User: An isoleucine sits on a strand of my target, a CRM domain-containing protein from a Gammaproteobacteria bacterium, at a site rich in lysine and arginine. How does an 86-residue minibinder meet it?

Target: MFKKNAQKKYLRKLGHKLKPVVFIGNSGLSESVLKELFSTINHHELIKIKIKASNRIIRDQIIDEICKKTATQLVTQIGGIALIYKKNPETPKIKLPK

Starting binder: SDAIYQEALDELANEITYLMGLDLKEEDAARIERALREEPSDEAAFKKAYELLKEIAEEERERDPEIYEVARSLVEAMRRVIERAQ

Backbone model:
């Protein structure tokens, strides 16, 4: 959970132009997809994902599952587009405002 | 027909995210987030966000011209989606 709205706002500014990674929602998360998400998140800290699912409820559940399993925080969700963040304490790249 | 609004939200996601990264009032950002997350469908979320952005554009016209221009641009794009889907 973000300490201040300023941090969330800053991440939105950083992330709005990011190109998303596309996932097919009806089959759920495969182990290989999840492994690639972990690697990508650890490398970039802030990523954008796109969920294509047949309905809104399934789409939102998959985004929830991704955030829970990767221990990321949801910065913004608009439709099937989610901006998610996780600090890499070993090699931090993004410095959040206080 | 909800698919049209889902695609439109996905296409406008970058611009909406940009707006929410500007110096928007906290209450207005929260209202947009709530509409996009809590409405029962993407159509309802889209139309609610459209009405909120119209209100925000009017409020910001004199206060913050950058927020005004981005919100107005979004309102124009969203109106066209609503008109074509009818």
């Amino acid at each position: 959970m973000f300490k201040k709205n300023a941090q969330k706002k800053y991440l939105r500014k950083l992330g709005h132009k990011l190109k998303p990674v596309v996932f097919i929602g009806n089959s759920g998360l495969s182990e290989s997809v999840l492994k690639e998400l972990f690697s990508t998140i650890n490398h970039h800290e802030l990523i954008k994902i796109k969920i294509k699912a047949s309905n809104r409820i399934i789409r939102d559940q998959i985004i929830d599952e991704i955030c829970k399993k990767t221990a990321t925080q949801l910065v913004t969700q608009i439709g099937g587009i989610a901006l998610i963040y996780k600090k890499n304490p070993e090699t931090p790249k993004i410095k959040l405002p206080k | 027909s909800d698919a049209i609004y889902q695609e439109a939200l996905d296409e406008l996601a970058n611009e909406i995210t940009y707006l929410m990264g500007l110096d928007l009032k906290e209450e207005d950002a929260a209202r947009i987030e709530r509409a996009l997350r809590e409405e029962p469908s993407d159509e309802a979320a889209f139309k609610k966000a459209y009405e909120l952005l119209k209100e925000i554009a009017e409020e910001e016209r004199e206060r913050d011209p950058e927020i005004y221009e981005v919100a107005r641009s979004l309102v124009e794009a969203m109106r066209r989606v609503i008109e074509r889907a009818q």

Advisor: That is target I78, and the binder's first helix rests on it through L9, A13 and I16. Binder acids pair with target K8, K9 and R12 on one helix, and R56 and R59 on another. All structures and outcomes here are computed, with nothing measured in a lab. Each variant edits the binder and is compared with the baseline, the best design so far.

User: Take D10N, M20Y and S41K. D10 hydrogen-bonds to the backbone of target G80 and touches I81, M20 leans on target R12, and S41 grazes target R56.

Advisor: Predicted affinity decreases sharply. N10 and K41 find no stable partner, Y20 only brushes target K9, and binder E33 loses target K8. Removing an acid and adding a lysine probably suits this positive surface poorly.

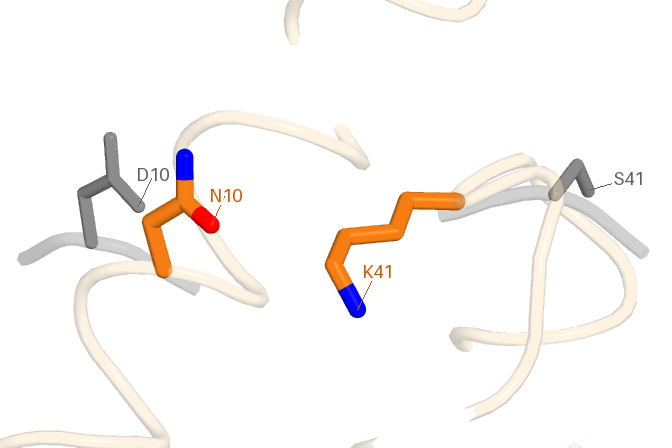
D10N and S41K, with the old binder overlaid on the new pose, old side chains gray, new ones orange, and no target residue (otherwise blue) near enough to draw. Only one of the repeated predictions is pictured each time, with dashes for its possible hydrogen bonds; the text goes by what most predictions agree on, which may be fewer bonds.

User: What about G21W with L24Q? G21 skims target K9, R12 and K13, and loop residue L24 skims K9.

Advisor: Computed binding goes down. W21 lies against all three and Q24 still skims K9, but binder D23 loses its salt bridge to that lysine. The extra surface may not repay the lost charge pair.

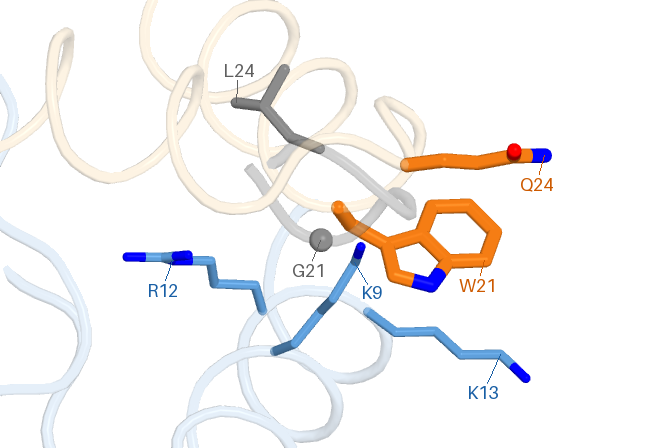
G21W and L24Q beside target K9, R12 and K13.

User: Next, D10M and E33R. D10 meets target G80 and I81, while E33, on the second helix, forms salt bridges with target K8 and R12.

Advisor: This variant is inferior by the score. The pose moves: M10 contacts target K50, G80 and I81, and R33 reaches target I78 and the Q77 backbone. Reversing a charge beside two basic residues is a plausible cause.

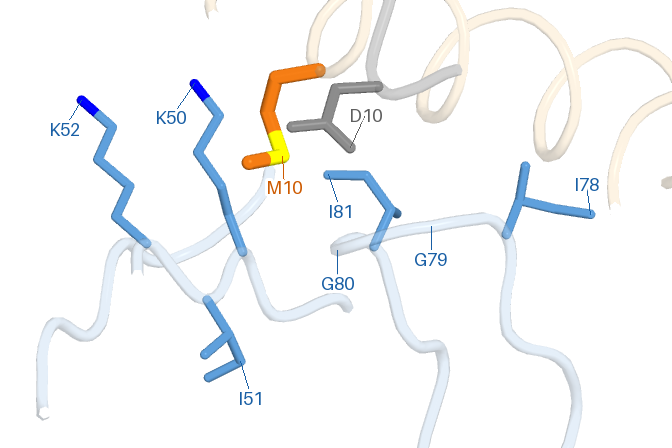
D10M near target K50, G80 and I81.

User: And T17I with M20L? Both sit on the first helix against target R12, and T17 also touches target H16.

Advisor: The pair is predicted to strengthen binding and becomes the baseline. I17 keeps both contacts and adds target I78, while L20 stays on R12. Branched hydrocarbon likely suits the patch between I78 and the arginine's aliphatic stem, though neither edit can claim the gain alone.

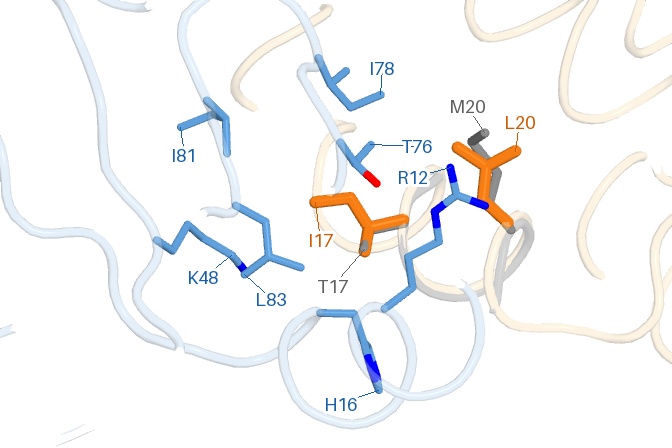
T17I and M20L with target R12, H16 and I78.

User: How about A13P, G21P and D42E? A13 nestles against target I78 and I81, G21 skims target K9, R12 and K13, and D42 pairs with target R56 and R59.

Advisor: Computed binding drops steeply, and no reliable pose emerges to read contacts from. Proline cannot donate a backbone hydrogen bond, so two of them may disrupt the first helix.

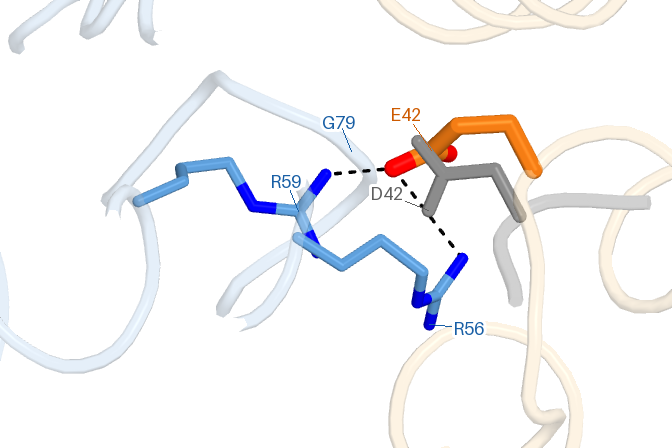
D42E with target R56, R59 and G79.

User: Consider L9M and L36F. L9 covers target I78 and G79, and the L36 backbone hydrogen-bonds to target R56.

Advisor: Predicted affinity is essentially unchanged, so the baseline stays. M9 retains only G79, and binder I17 also leaves I78, but F36 now covers it. Binder S41 takes up a backbone bond to R56. Losses and gains seem to cancel.

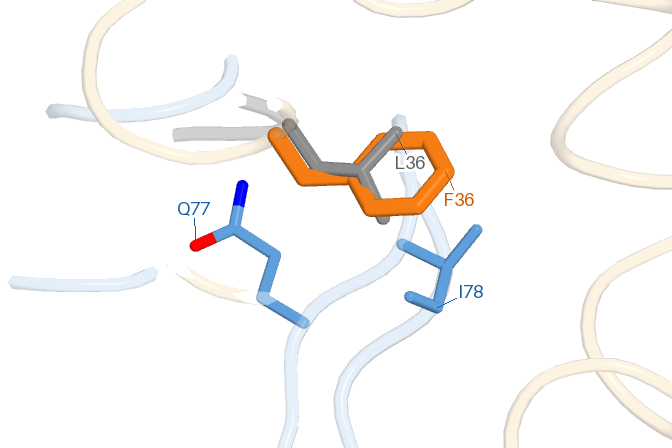
L36F beside target Q77 and I78.

User: What of G21K, L24Y and E26D? G21 and L24 lightly touch the target's K9 helix, and E26 hydrogen-bonds to target N5.

Advisor: Together they are predicted to weaken binding greatly. D26 keeps the N5 bond and pairs with K9, while Y24 has no lasting contact. K21 lies against target R12, K13 and H16, where its positive charge is probably unwelcome.

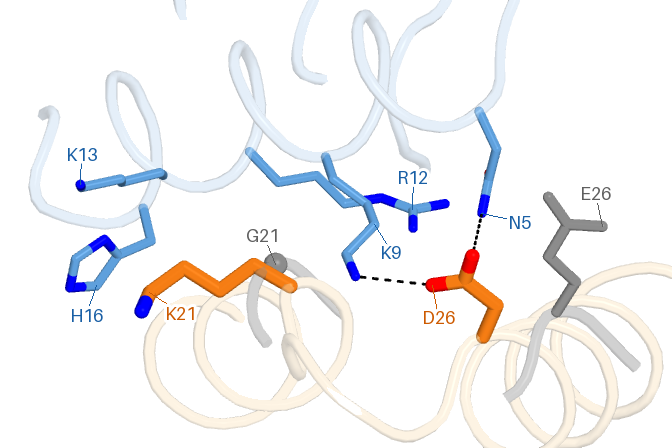
G21K and E26D with target N5, K9, R12, K13 and H16.

User: Now A13R, I17V and D42Q. A13 touches target I78 and I81, I17 spans target R12, H16 and I78, and D42 pairs with target R56 and R59.

Advisor: The result is far inferior by the score. R13 keeps its neighbors, but V17 loses R12, Q42 loses both arginines, and binder L9 comes off the target. Lost charge pairing and crowding at 13 could both contribute.

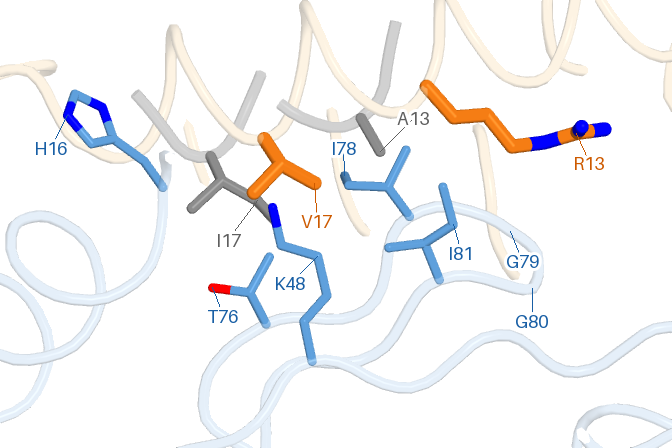
I17V and A13R near target H16, I78 and I81.

User: Suppose I17T, G21Y and D23N. I17 rests on target R12, H16 and I78, G21 skims the R12 helix, and D23 pairs with target K9.

Advisor: Computed binding falls a long way. T17 only grazes H16 and I78, Y21 leans on R12, and N23 holds nothing steadily. Thinner nonpolar packing and a missing salt bridge are the likely costs.

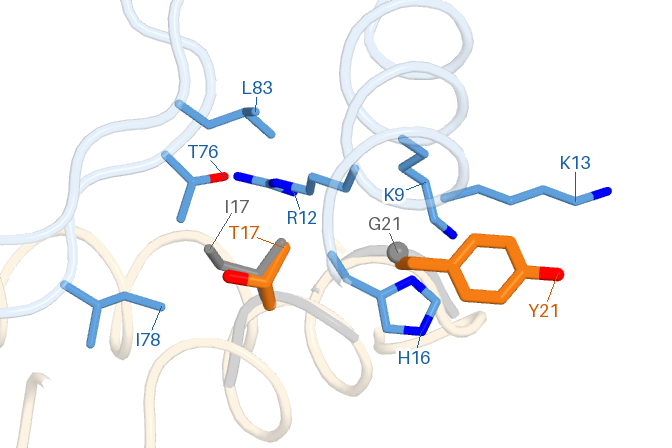
I17T and G21Y near target R12, H16 and I78.

User: What happens with E33Q and S41A? E33 bridges target K8 and R12, and S41 just reaches target R56.

Advisor: There is a large decrease in predicted affinity. Q33 hydrogen-bonds to target T76 instead, and A41 has no stable contact. Glutamine keeps glutamate's size without its charge, which suggests the charge matters.

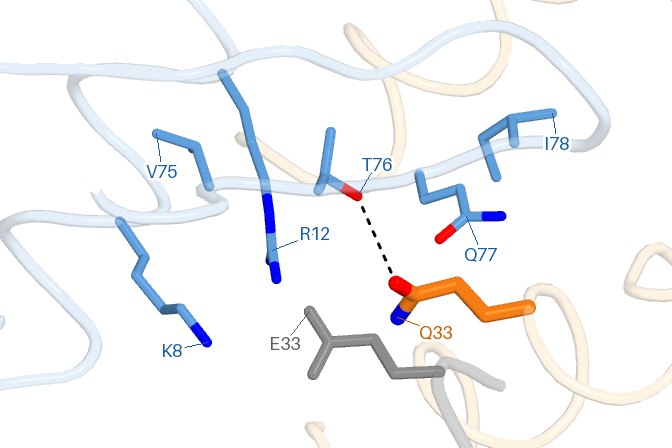
E33Q with target K8, R12 and T76.

User: And G21A with D23G? G21 skims target K9, R12 and K13, and D23 makes the salt bridge to K9.

Advisor: These are predicted to weaken binding severely. A21 settles against R12 and K13, but G23 hardly reaches K9, and binder L9 leaves target I78 and G79. Losing the acid and loosening the loop may be responsible.

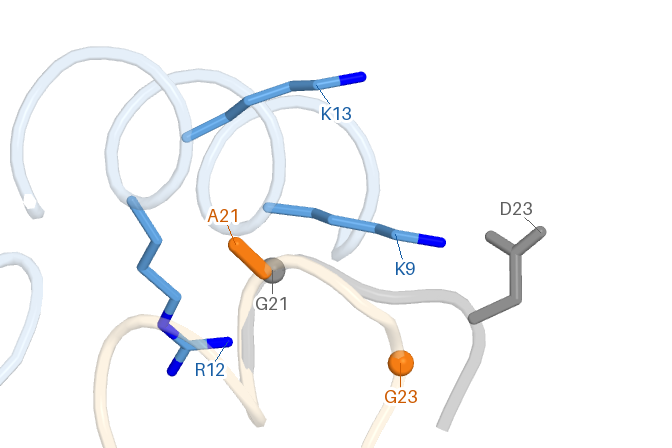
G21A and D23G beside target K9, R12 and K13.

User: Take E26Q and E33L. E26 bonds to target N5, and E33 to target K8 and R12.

Advisor: Computed binding goes down heavily, with no trustworthy pose. Both edits remove acids facing a basic helix, a reasonable explanation that the structure cannot confirm.

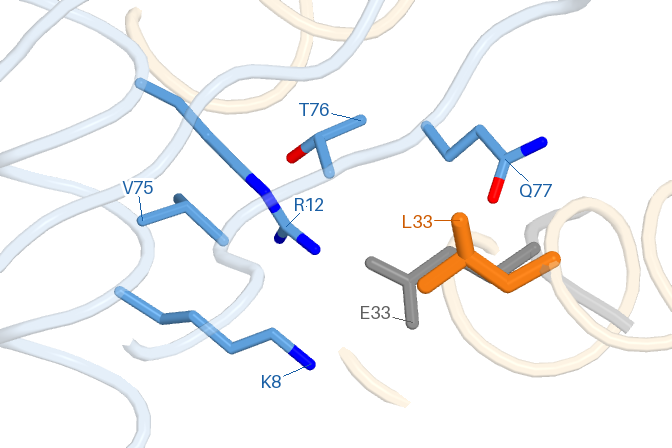
E33L overlaid on the earlier design's pose, near target K8 and R12.

User: How do L20W and L36S fare? L20 lies on target R12, and the L36 backbone bonds to target R56.

Advisor: By the score, they are much inferior. W20 moves to target I78, and binder I17 loses R12 too. S36 keeps the R56 bond and adds target I78 and the G79 backbone. The bulky indole may disturb the packing around R12.

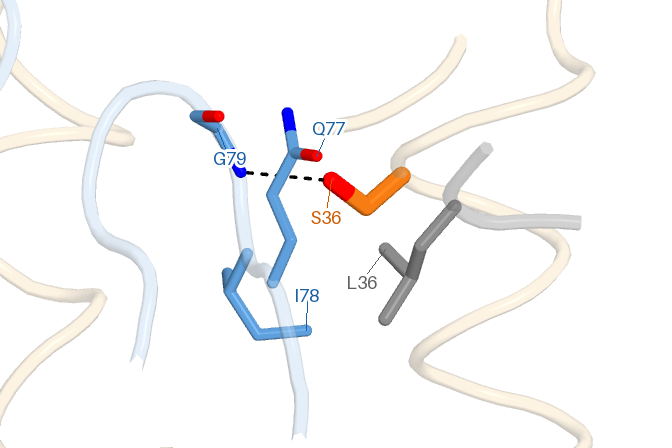
L36S with target Q77, I78 and G79.

User: Next are A13L, L20E and E33L. A13 touches target I78 and I81, L20 target R12, and E33 target K8 and R12.

Advisor: Predicted affinity decreases drastically, and the pose is too uncertain to interpret. A new acid at 20 does not rescue a variant lacking E33, though leucine at 13 might also crowd the strands.

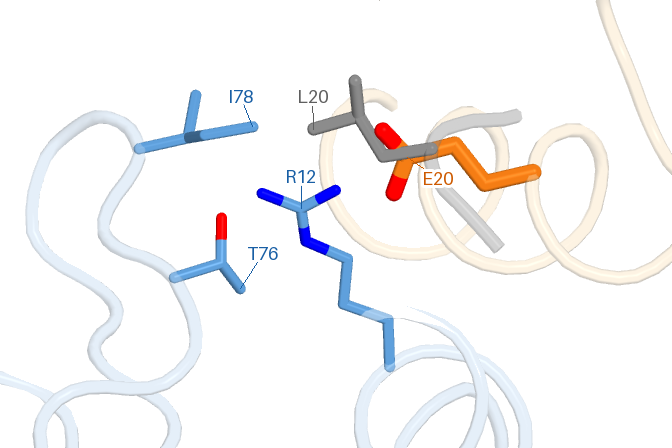
L20E near target R12, T76 and I78.

User: What about Q6H and R37F? Q6 brushes target A53 and R59. R37 bonds to target Q77 and, through its backbone, to target R56.

Advisor: Computed binding holds about level, and the baseline stands. The binder repositions, with H6 bonding to target K50 and F37 lying against target N55, R56, R59 and G79. These contacts may offset those that binder L9 and D10 give up.

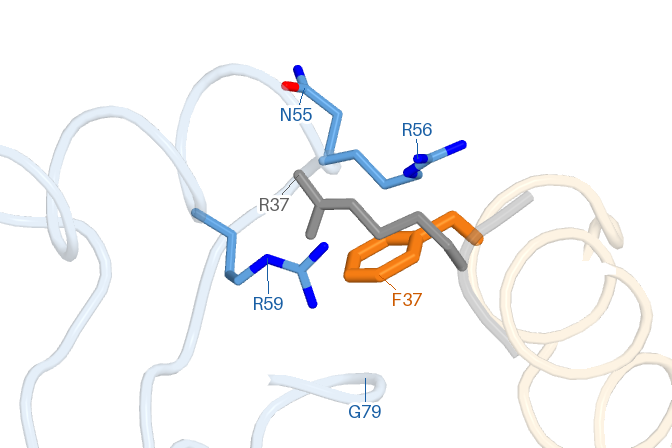
R37F with target N55, R56, R59 and G79, the old binder overlaid on the new pose.

User: Consider L20F and G21F. L20 leans on target R12, and G21 skims target K9, R12 and K13.

Advisor: This pair is far inferior by the score. Both rings touch R12, and F21 also meets K13, while binder L9 loses target I78. Adjacent aromatics may be too bulky to seat well here.

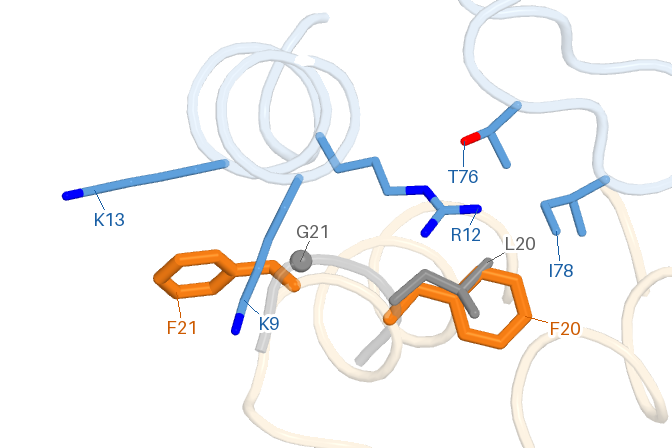
L20F and G21F near target R12, K13 and I78.

User: And N14D, G21S and E26D? N14 touches target H16 and hydrogen-bonds to target K48, G21 skims the target's K9 helix, and E26 bonds to target N5.

Advisor: Predicted affinity increases, and all three edits join the baseline. D14 keeps H16 and forms a salt bridge with K48, S21 fits against target R12 and K13, and D26 trades N5 for a salt bridge with K9. Added charge pairing probably helps, but no edit is isolated, and E26D also appeared in a much poorer variant.

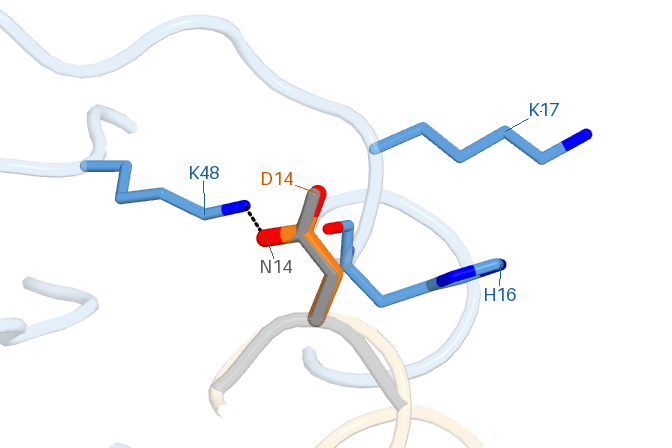
N14D with target H16, K17 and K48.

User: What of E7Q, I16S and L20I? E7 has no regular partner, I16 rests on target I78, and L20 on target R12.

Advisor: They are predicted to weaken binding substantially. Q7 remains unengaged, and I20 keeps R12, adding a backbone hydrogen bond. S16 still touches I78, but binder I17 no longer does. Poorer nonpolar cover of I78 is a possible reason, as is the lost negative charge.

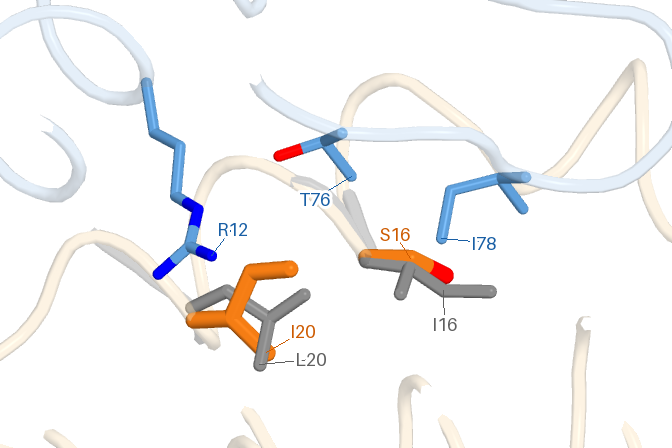
L20I and I16S near target R12, T76 and I78.

User: Now E33A and P40L. E33 pairs with target K8 and R12, and P40, in a loop, grazes target R56.

Advisor: Computed binding goes down. A33 makes no lasting contact, and L40 still only grazes R56. The missing salt bridges are the likeliest cause, consistent with every other replacement of E33.

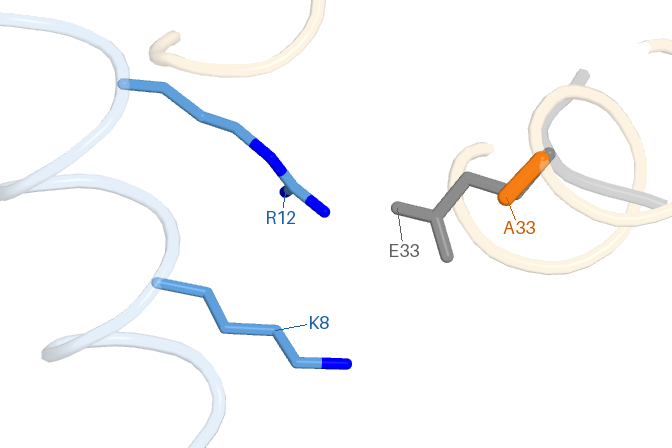
E33A beside target K8 and R12.

User: Which design comes out best, and what does this target want?

Advisor: The best carries N14D, T17I, M20L, G21S and E26D. It is far superior to the start by the score, with a confidently predicted interface.

Final binder: SDAIYQEALDELADEIIYLLSLDLKDEDAARIERALREEPSDEAAFKKAYELLKEIAEEERERDPEIYEVARSLVEAMRRVIERAQ

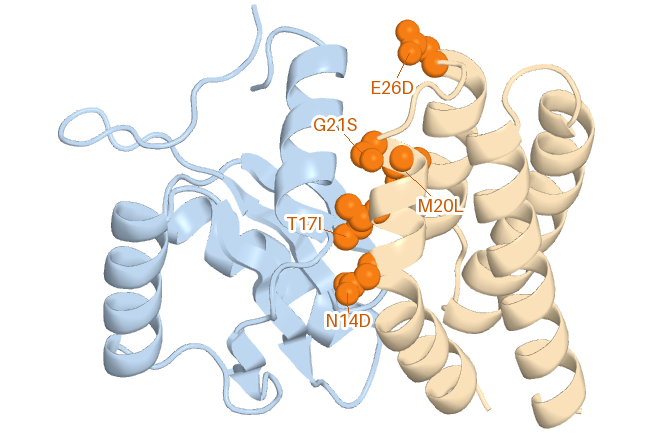
The final complex, target pale blue and binder pale orange, with side chains that differ from the start as orange spheres.

The predictions favor a nonpolar center ringed by acids. Binder L9, A13, I16 and I17 cover target I78, while I17 and L20 lie along target R12. Aliphatic side chains suit these positions, with a small one at 13 and small, polar serine nearby at 21.

Around them, binder E33 pairs with target K8 and R12, D23 and D26 with K9, D14 with K48, and D42 with R56 and R59. Binder D10 bonds to the target's G80 backbone, and the binder backbone from 36 to 41 holds target R56. Positions 36 and 37 each tolerate phenylalanine in one variant, without gain.

The predictions argue against removing those acids, especially E33 and D23, and against added positive charge, prolines in the first helix, or aromatics at 20 and 21. Since edits always come in groups, these preferences are inferences, firmest where several variants agree.